Designing a minibinder against precorrin-2 dehydrogenase

What should a binder do with a phenylalanine that sits on a target helix, within reach of its own side chains? The target is precorrin-2 dehydrogenase from an Acidobacteriota bacterium, and the binder is a minibinder of 66 residues. Structures and outcomes here are computed, not measured: a model predicts each interface, and the changes in binding are its estimates. Whether any of these designs really binds is unknown.

Target sequence: MNLFPIFLKLDGRRCLVIGGGQVGTQKIAGLLDAGAQVTIVDPSPAVATREFFGNRVTWYTRKYVPGDLDGVYLVIAATSDPEVNQQIYGEAQQRGILANVVDVPPLCDFYYPAVVRRGSLVVAVSSQGESPQLAQRVRDEIGQLLPEDLDETVKRIGDERRRILREHAPGPERLQLLRGLVYPRGVTT
Starting design: DEKEKKIIKKFMEENLEYLKENKDDSDGFGDSNSEEKLEKMKEFAKKFEKDEDLSYETFFKFLIYF

Predicted complex (target, then binder):
Amino acid sequence: MNLFPIFLKLDGRRCLVIGGGQVGTQKIAGLLDAGAQVTIVDPSPAVATREFFGNRVTWYTRKYVPGDLDGVYLVIAATSDPEVNQQIYGEAQQRGILANVVDVPPLCDFYYPAVVRRGSLVVAVSSQGESPQLAQRVRDEIGQLLPEDLDETVKRIGDERRRILREHAPGPERLQLLRGLVYPRGVTT
Amino acid sequence: DEKEKKIIKKFMEENLEYLKENKDDSDGFGDSNSEEKLEKMKEFAKKFEKDEDLSYETFFKFLIYF
């Protein structure tokens, strides 16, 4: 099995989490940070989680029904009932919705990597499920190589790149300026 | 505020209890597992034991990659 590595844009997309109590809540913050419109369908939501996120998500305190998938881009299923989880997966597949049934790899269209972030720069490490410990070790080793202030560097380079794109027409000169932001050549001194 | 700190502490307590009961549950999410999540939550709880920096935004940032 080979996974296709991508960074998924969720801004404005409807994302649904079904059941799971504590398990179902683990991805809410990441989905919100990506700009997703998050809905939770859970007859017994985790009390502290509901209090923490409040009206930042839409809550339905009831069991799943197939209509819950209408307009959904991505669904995470974590109910205690394997037959319900299988139903959710099948219905998502019919609609072309990305689905992840928690802890059931054959029913997952995507996996979560080990992640380190410095501002807008993100490194995701995947062993494709072969060893979470190895992926996490490699992620930590990469993180140790990254400067703590790299977030500031990434922001500065991005701002300068946008300026260069505004001020220079496409061509060799612009390309040289853009490369110079990240591959500094010694100024002949 | 004190209300946010109370909610966050309860959230952490409930998650720690769940993670302790379900450690080594590693399938389905690829390279993220309950063992790492338990250790991350313990580390976070120790770091902010005095509640000096415990806020919605601080905890939310911690959760983004949880």
């Amino acid at each position: 099995m080979n996974l296709f590595p991508i960074f998924l844009k969720l801004d404005g997309r409807r994302c649904l989490v079904i059941g799971g109590g504590q398990v179902g809540t683990q991805k809410i913050a990441g989905l919100l940070d990506a700009g997703a419109q998050v809905t939770i369908v859970d007859p017994s939501p985790a009390v502290a989680t509901r209090e923490f996120f409040g009206n930042r998500v839409t809550w339905y305190t009831r069991k799943y029904v197939p209509g819950d998938l209408d307009g959904v881009y991505l669904v995470i299923a974590a109910t205690s009932d394997p037959e319900v989880n299988q139903q959710i997966y099948g219905e998502a597949q019919q609609r072309g919705i990305l689905a992840n049934v928690v802890d059931v790899p054959p029913l997952c269209d995507f996996y979560y990597p080990a992640v380190v972030r410095r501002g807008s720069l993100v490194v995701a490490v995947s062993s494709q499920g072969e060893s979470p410990q190895l992926a996490q070790r490699v992620r930590d080793e990469i993180g140790q190589l990254l400067p703590e202030d790299l977030d500031e560097t990434v922001k500065r380079i991005g701002d300068e790149r946008r300026r260069i794109l505004r001020e220079h027409a496409p061509g060799p000169e612009r390309l040289q300026l853009l490369r110079g932001l990240v591959y500094p050549r010694g100024v002949t001194t | 505020d004190e209300k946010e700190k109370k909610i966050i502490k309860k959230f952490m307590e409930e998650n720690l209890e769940y993670l302790k009961e379900n450690k080594d549950d590693s399938d389905g999410f690829g390279d993220s597992n309950s063992e790492e999540k338990l250790e991350k939550m313990k580390e976070f709880a120790k770091k902010f034991e005095k509640d000096e920096d415990l806020s919605y935004e601080t905890f939310f940032k911690f959760l983004i990659y949880f």

The phenylalanine is the target's Phe52. In the starting model, the binder's Ile7, Ile8 and Phe11 from helix 1 and Tyr56, Phe59 and Leu63 from helix 3 all pack against it. Nearby, the target offers small residues (Ala29, Ala48), polar ones (Gln22, Gln26) and charged ones (Lys27, Asp33, Arg139). The starting design is the first current lead, and a replacement is carried forward only if predicted binding improves.

1. Q: The binder's Ser32, in a loop, sits loosely near the target's Tyr112 and Gln136, while Phe60, on helix 3, packs against Ala29, Leu32, Asp33 and Phe53. What is the net effect on predicted binding when the current lead is altered to give the S32D, F60W variant?
A: A net loss in predicted binding, so the current lead stays. The model settles on no reliable interface, so there are no new contacts to read. Tryptophan is bulkier than phenylalanine and may not fit, but two replacements came together and neither can be blamed alone.

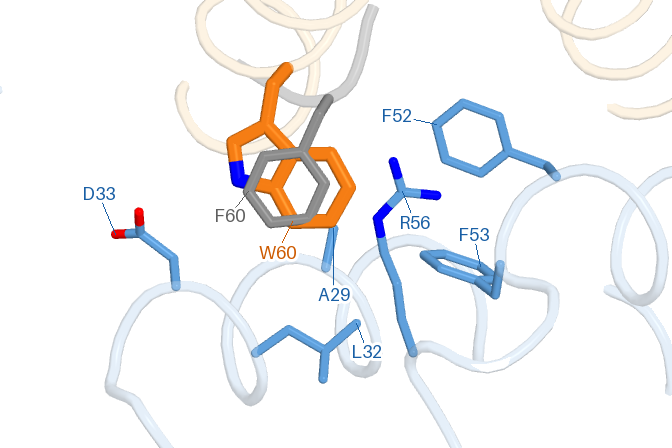
F60W, with the old side chain in gray, the new one in orange and the target's Ala29, Leu32, Asp33, Phe52, Phe53 and Arg56 in blue. Here and below, any dashes link polar atoms that lie close in one sampled model; only those that persist from model to model count as bonds in the text.

2. Q: On helix 1, the binder's Glu14 hydrogen-bonds to the target's Gln22. True or false: with E14D, the binder is no longer predicted to bind the target as well as the current lead.
A: False; it is predicted to bind about as well, and the current lead is kept. Asp14 now has only marginal contact with Gln22 and Ala48, probably because its side chain is shorter. The binder's Phe60 also loses Phe53. That hydrogen bond seems to carry little weight in the prediction.

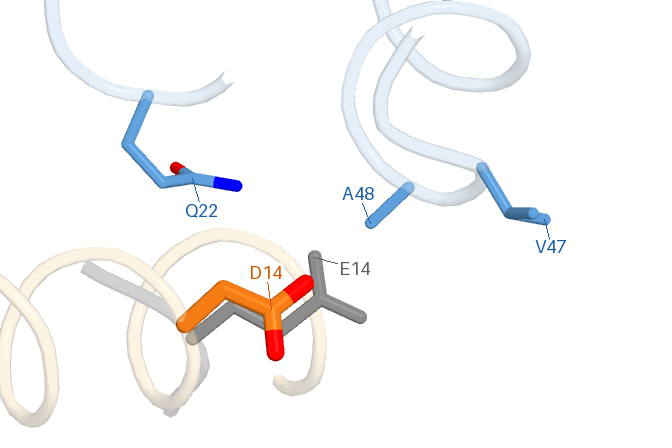
E14D beside the target's Gln22, Val47 and Ala48.

3. Q: Near the start of helix 1, the binder's Ile7 packs against the target's Glu51 and Phe52. Does I7Y cost us anything in predicted binding to the target?
A: Yes, predicted binding is lost, and the replacement is dropped. The model offers no dependable placement for Tyr7, so the contacts cannot explain the result. Perhaps the larger, more polar side chain does not suit a spot that accepts isoleucine.

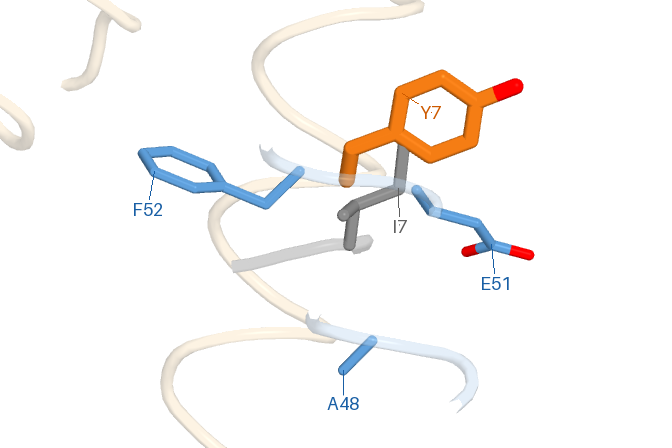
I7Y beside the target's Ala48, Glu51 and Phe52.

4. Q: The binder's Gly28, in a loop, lies loosely near the target's Asn100, Asp103 and Cys108; Ile64, on helix 3, packs against Ala29 and Asp33. What is the net effect of G28H, I64V on predicted binding?
A: A net gain in predicted binding, and the pair becomes the current lead. His28 is only loosely near Asp103 and Pro132, and Val64 keeps both of the old contacts. The binder's Phe29 picks up Cys108. These small changes do not really account for the gain, nor do they show which replacement brought it.

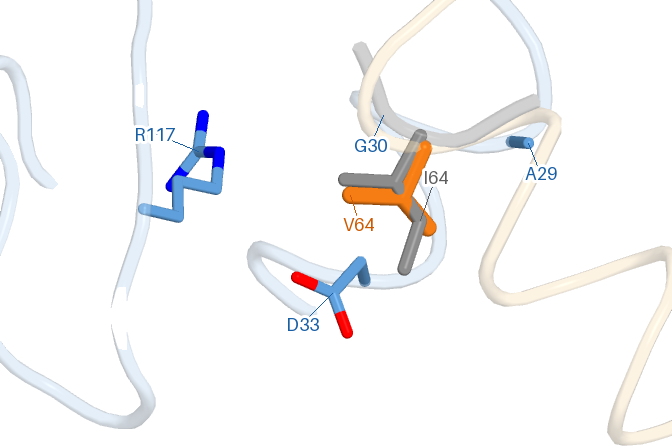
I64V beside the target's Ala29, Gly30, Asp33 and Arg117.

5. Q: The binder's Asn15, on helix 1, hydrogen-bonds to the target's Gln22. Its Asp27, in a loop, forms a salt bridge with the target's Lys27, packs against Tyr112 and makes a backbone hydrogen bond to Asp103. True or false: with N15Q, D27G, the binder is predicted to bind less well than the current lead.
A: False; it is predicted to bind better, and both replacements are carried forward. Gln15 hydrogen-bonds to Gln26 as well as to the side chain and backbone of Gln22, plausibly because it is longer. Gly27 merely grazes Asp103, so the salt bridge is gone. The pair gains as a pair; the shares are unknown.

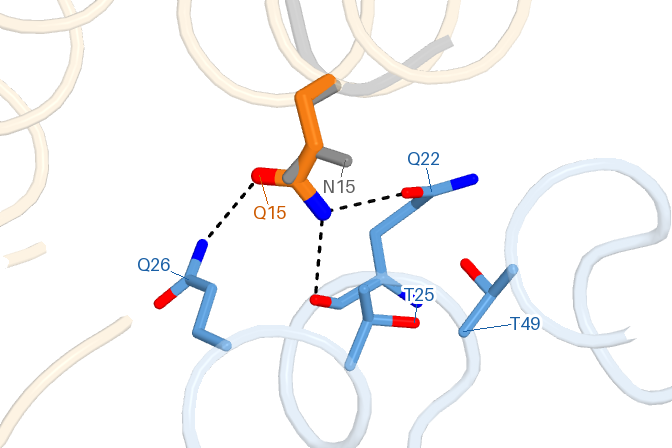
N15Q beside the target's Gln22, Thr25, Gln26 and Thr49.

6. Q: On helix 1, the binder's Lys10 packs against the target's Ala48, and Phe11 packs against Thr25, Ala48, Thr49, Phe52 and Phe53. Does K10R, F11E cost us anything in predicted binding?
A: Yes, a great deal of predicted binding is lost, and the current lead stays. The model finds no trustworthy interface for the variant. A likely reason is that F11E puts a negative charge where an aromatic ring had met two phenylalanines, though K10R came with it.

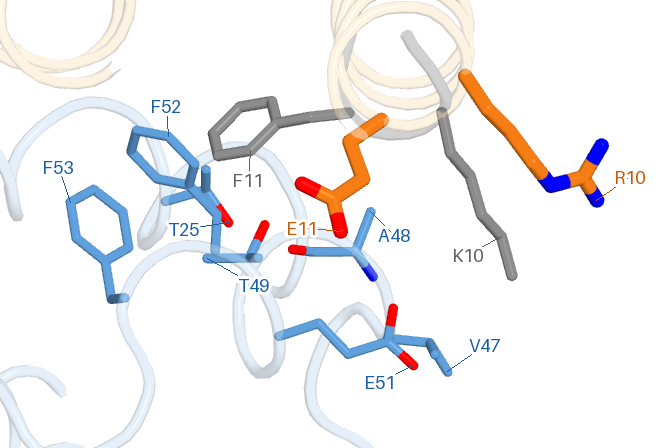
F11E and K10R, laid onto the earlier design's pose, with the target's Thr25, Val47, Ala48, Thr49, Glu51, Phe52 and Phe53.

7. Q: The binder's Phe60 packs against the target's Ala29, Leu32, Asp33 and Phe53, and Phe66, at the chain's end, packs against Gln26. What is the net effect of F60Q, F66I on predicted binding?
A: A large net loss in predicted binding; neither replacement is kept. Gln60 packs against Ala29 alone and hydrogen-bonds to its backbone, while Ile66 still packs against Gln26. Elsewhere, the binder's Glu36 loses its salt bridge with Arg139. Polar glutamine probably makes a poor substitute for a ring among greasy neighbors, but the pair was tested together.

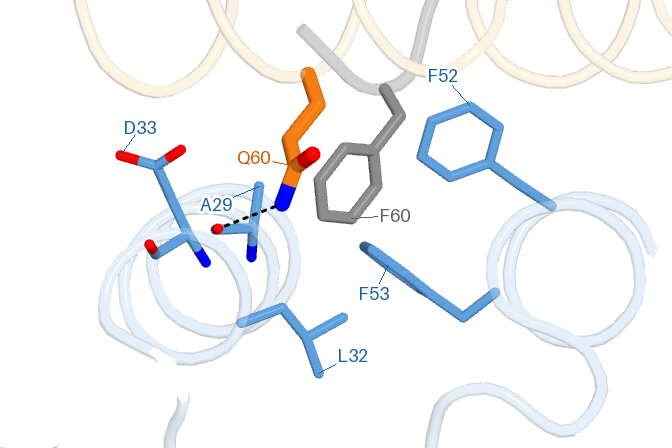
F60Q beside the target's Ala29, Leu32, Asp33, Phe52 and Phe53.

8. Q: The binder's Gly27 only grazes the target's Asp103, and Phe59, on helix 3, packs against Phe52. True or false: with G27D, F59I, the binder is no longer predicted to bind as well as the current lead.
A: True, it is predicted to bind less well, and the current lead stands. Asp27 lies loosely near Pro132 and does not recover its earlier salt bridge with Lys27. Ile59 still packs against Phe52, but without an aromatic ring, which may weaken that contact. The two effects cannot be separated.

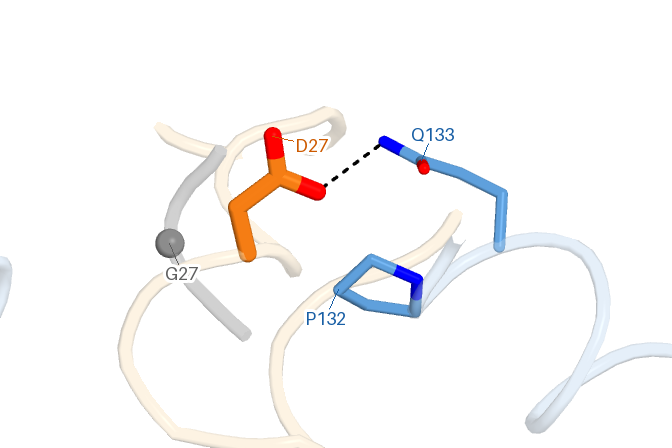
G27D beside the target's Pro132 and Gln133, with the old binder laid onto the new pose.

9. Q: The binder's loop residue Asp31 hydrogen-bonds to the target's Ser126 and Ser127, packs around Pro113 and Pro132, and makes backbone hydrogen bonds to Tyr112 and Gln136. Does D31T cost us anything in predicted binding?
A: Yes, predicted binding is lost, and Asp31 stays. Thr31 packs against Tyr112 and keeps the backbone hydrogen bond to Gln136, but the serine contacts vanish. Since this replacement was made alone, the loss belongs to it; threonine's lack of charge may be why those polar contacts are not held.

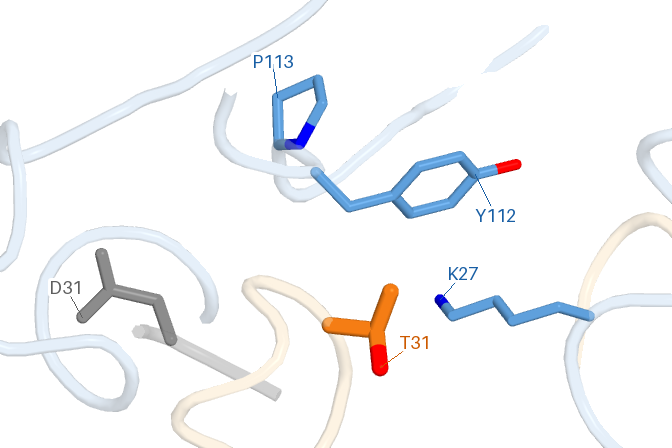
D31T beside the target's Lys27, Tyr112 and Pro113, with the old binder laid onto the new pose.

10. Q: The binder's Lys10 packs against the target's Ala48, and His28 makes a backbone hydrogen bond to Asp103. What is the net effect of K10Y, H28K on predicted binding?
A: A large net loss in predicted binding, so the pair is dropped. Tyr10 packs against Val47 and Ala48, and Lys28 packs against Asp103 without the backbone hydrogen bond. The binder's Ile7 loses Glu51 and Ile8 loses Phe52. Bulky Tyr10 may be disturbing helix 1, but H28K could share the blame.

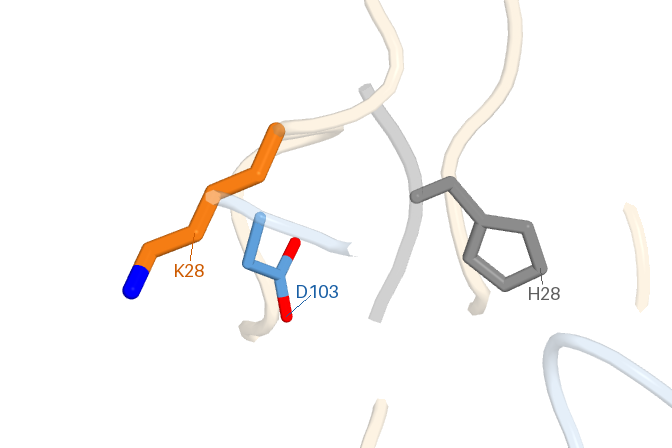
H28K beside the target's Asp103, with the old binder laid onto the new pose.

11. Q: On helix 3, the binder's Leu63 packs against the target's Ala29 and Phe52. True or false: with L63F, the binder is predicted to bind less well than the current lead.
A: False; it is predicted to bind better, and L63F joins the current lead. Phe63 packs against Thr25, Gln26 and Ala29, and its backbone hydrogen-bonds to Gln26. It gives up Phe52, and the binder's Phe11 loses Ala48 and Phe53. The larger side chain probably covers more of the target's helix, and here the gain belongs to a single replacement.

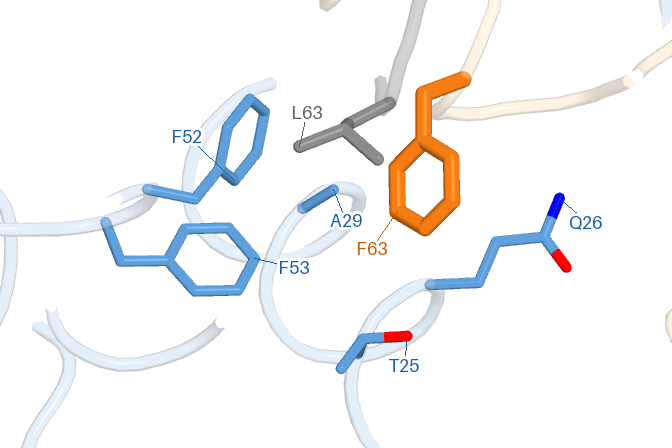
L63F beside the target's Thr25, Gln26, Ala29, Phe52 and Phe53.

12. Q: The binder's Lys40, on helix 2, forms a salt bridge with the target's Asp140 despite lying near like-charged Arg139. Tyr65, on helix 3, packs against Val115 and makes a backbone hydrogen bond to Arg139. Does K40R, Y65D cost us anything in predicted binding?
A: Yes, predicted binding is lost, and the current lead is unchanged. Arg40 holds no lasting contact, while Asp65 still packs against Val115 and gains a salt bridge with Arg117. That new charge pair apparently does not repay the contacts lost, though the replacements cannot be judged separately.

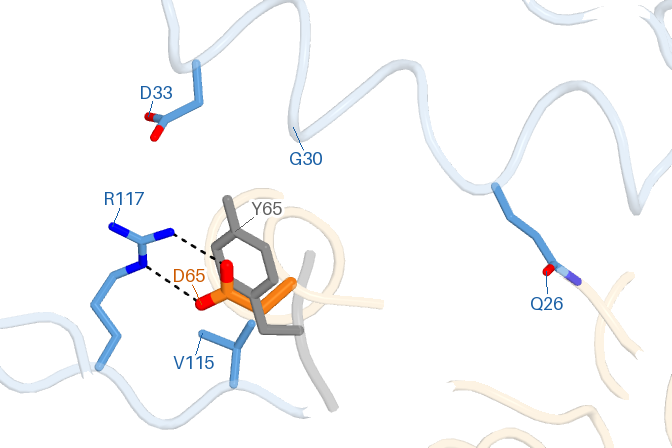
Y65D beside the target's Gln26, Gly30, Asp33, Val115 and Arg117.

13. Q: The binder's Lys10 packs against the target's Ala48. What is the net effect on predicted binding of K10D alone?
A: No clear net effect; predicted binding is about the same, and the current lead keeps its lysine. Asp10 only skims Ala48. Even a reversed charge matters little here, perhaps because Lys10 has no charged partner in the model.

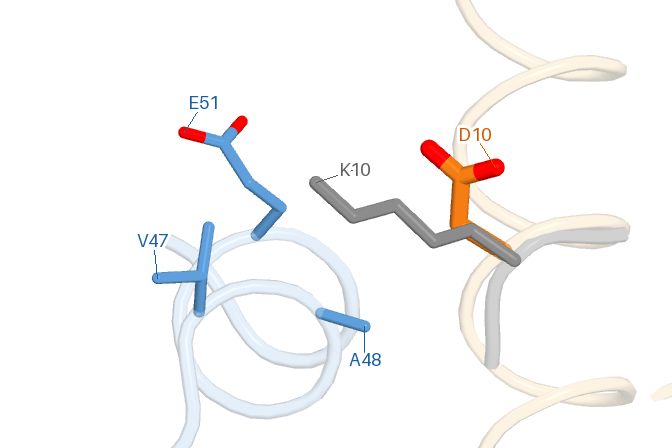
K10D beside the target's Val47, Ala48 and Glu51.

14. Q: On helix 3, the binder's Val64 packs against the target's Ala29 and Asp33 and makes a backbone hydrogen bond to Gln26; Tyr65 packs against Val115 and makes a backbone hydrogen bond to Arg139. True or false: with V64K, Y65A, the binder is no longer predicted to bind as well as the current lead.
A: True, it is predicted to bind far less well, and both replacements are dropped. Lys64 gains a salt bridge with Asp33, but Ala65 keeps no steady contact and the whole pose shifts. Alanine is probably too small to replace tyrosine's packing, although V64K may contribute to the loss.

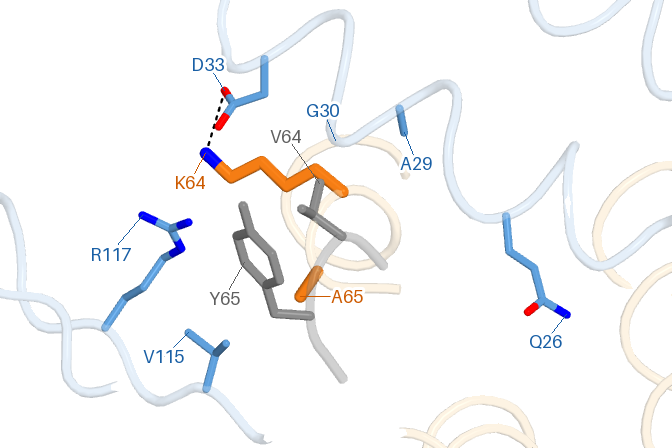
V64K and Y65A beside the target's Gln26, Ala29, Gly30, Asp33, Val115 and Arg117.

15. Q: On helix 2, the binder's Glu36 has no steady contact in the current lead, while Lys40 forms its salt bridge with the target's Asp140. Does E36D, K40R cost us anything in predicted binding?
A: Yes, much predicted binding is lost, and the current lead stays. Asp36 gains a salt bridge with Arg139, but Arg40 loses Asp140 and is left near like-charged Arg139. The binder's Gly30 also loses its backbone hydrogen bonds to Tyr112 and Gln136. The new salt bridge seems not to make up for this; which replacement does the harm is unclear.

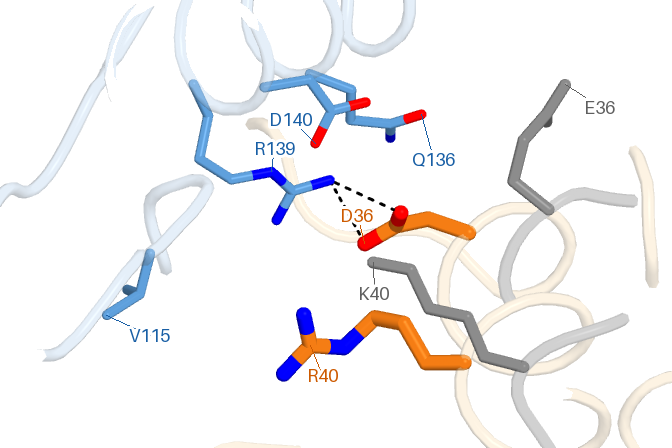
K40R and E36D beside the target's Val115, Gln136, Arg139 and Asp140.

The overall best is therefore the lead from round 11, which carries G28H, I64V, N15Q, D27G and L63F. It is predicted to bind far better than the starting design.

Final design: DEKEKKIIKKFMEEQLEYLKENKDDSGHFGDSNSEEKLEKMKEFAKKFEKDEDLSYETFFKFFVYF

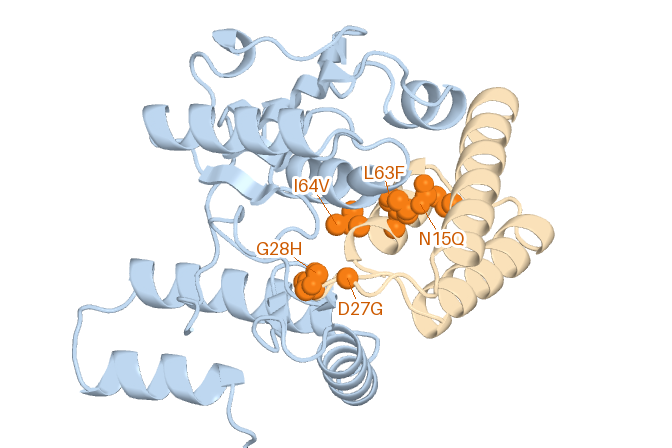
The whole final complex, with the target in pale blue, the binder in pale orange and the side chains that differ from the start as orange spheres.

So what does this target want from a binder? The predictions favor a greasy face built from helices 1 and 3, set against the target's Phe52 and Ala29. Position 63 gives the clearest lesson, preferring phenylalanine to leucine. Position 7 favors isoleucine over tyrosine. Aromatic residues look best at 11, 59 and 60, where every alternative lost, though always alongside a second replacement; at 60, even tryptophan was in a losing pair. Valine suits 64, and tyrosine is the safer choice at 65.

Around that face, polar residues need the right reach. Glutamine at 15 can hydrogen-bond to Gln22, and aspartate at 31 is favored over threonine. Glycine at 27 and histidine at 28 belong to improved pairs, so their own shares stay open. Lysine at 40 can pair with Asp140, and both pairs containing K40R lost. Positions 10 and 14 tolerate aspartate.

What should be avoided? The predictions warn against putting charged or polar side chains into the greasy face, and against counting on a new salt bridge to repay lost packing or a disturbed loop.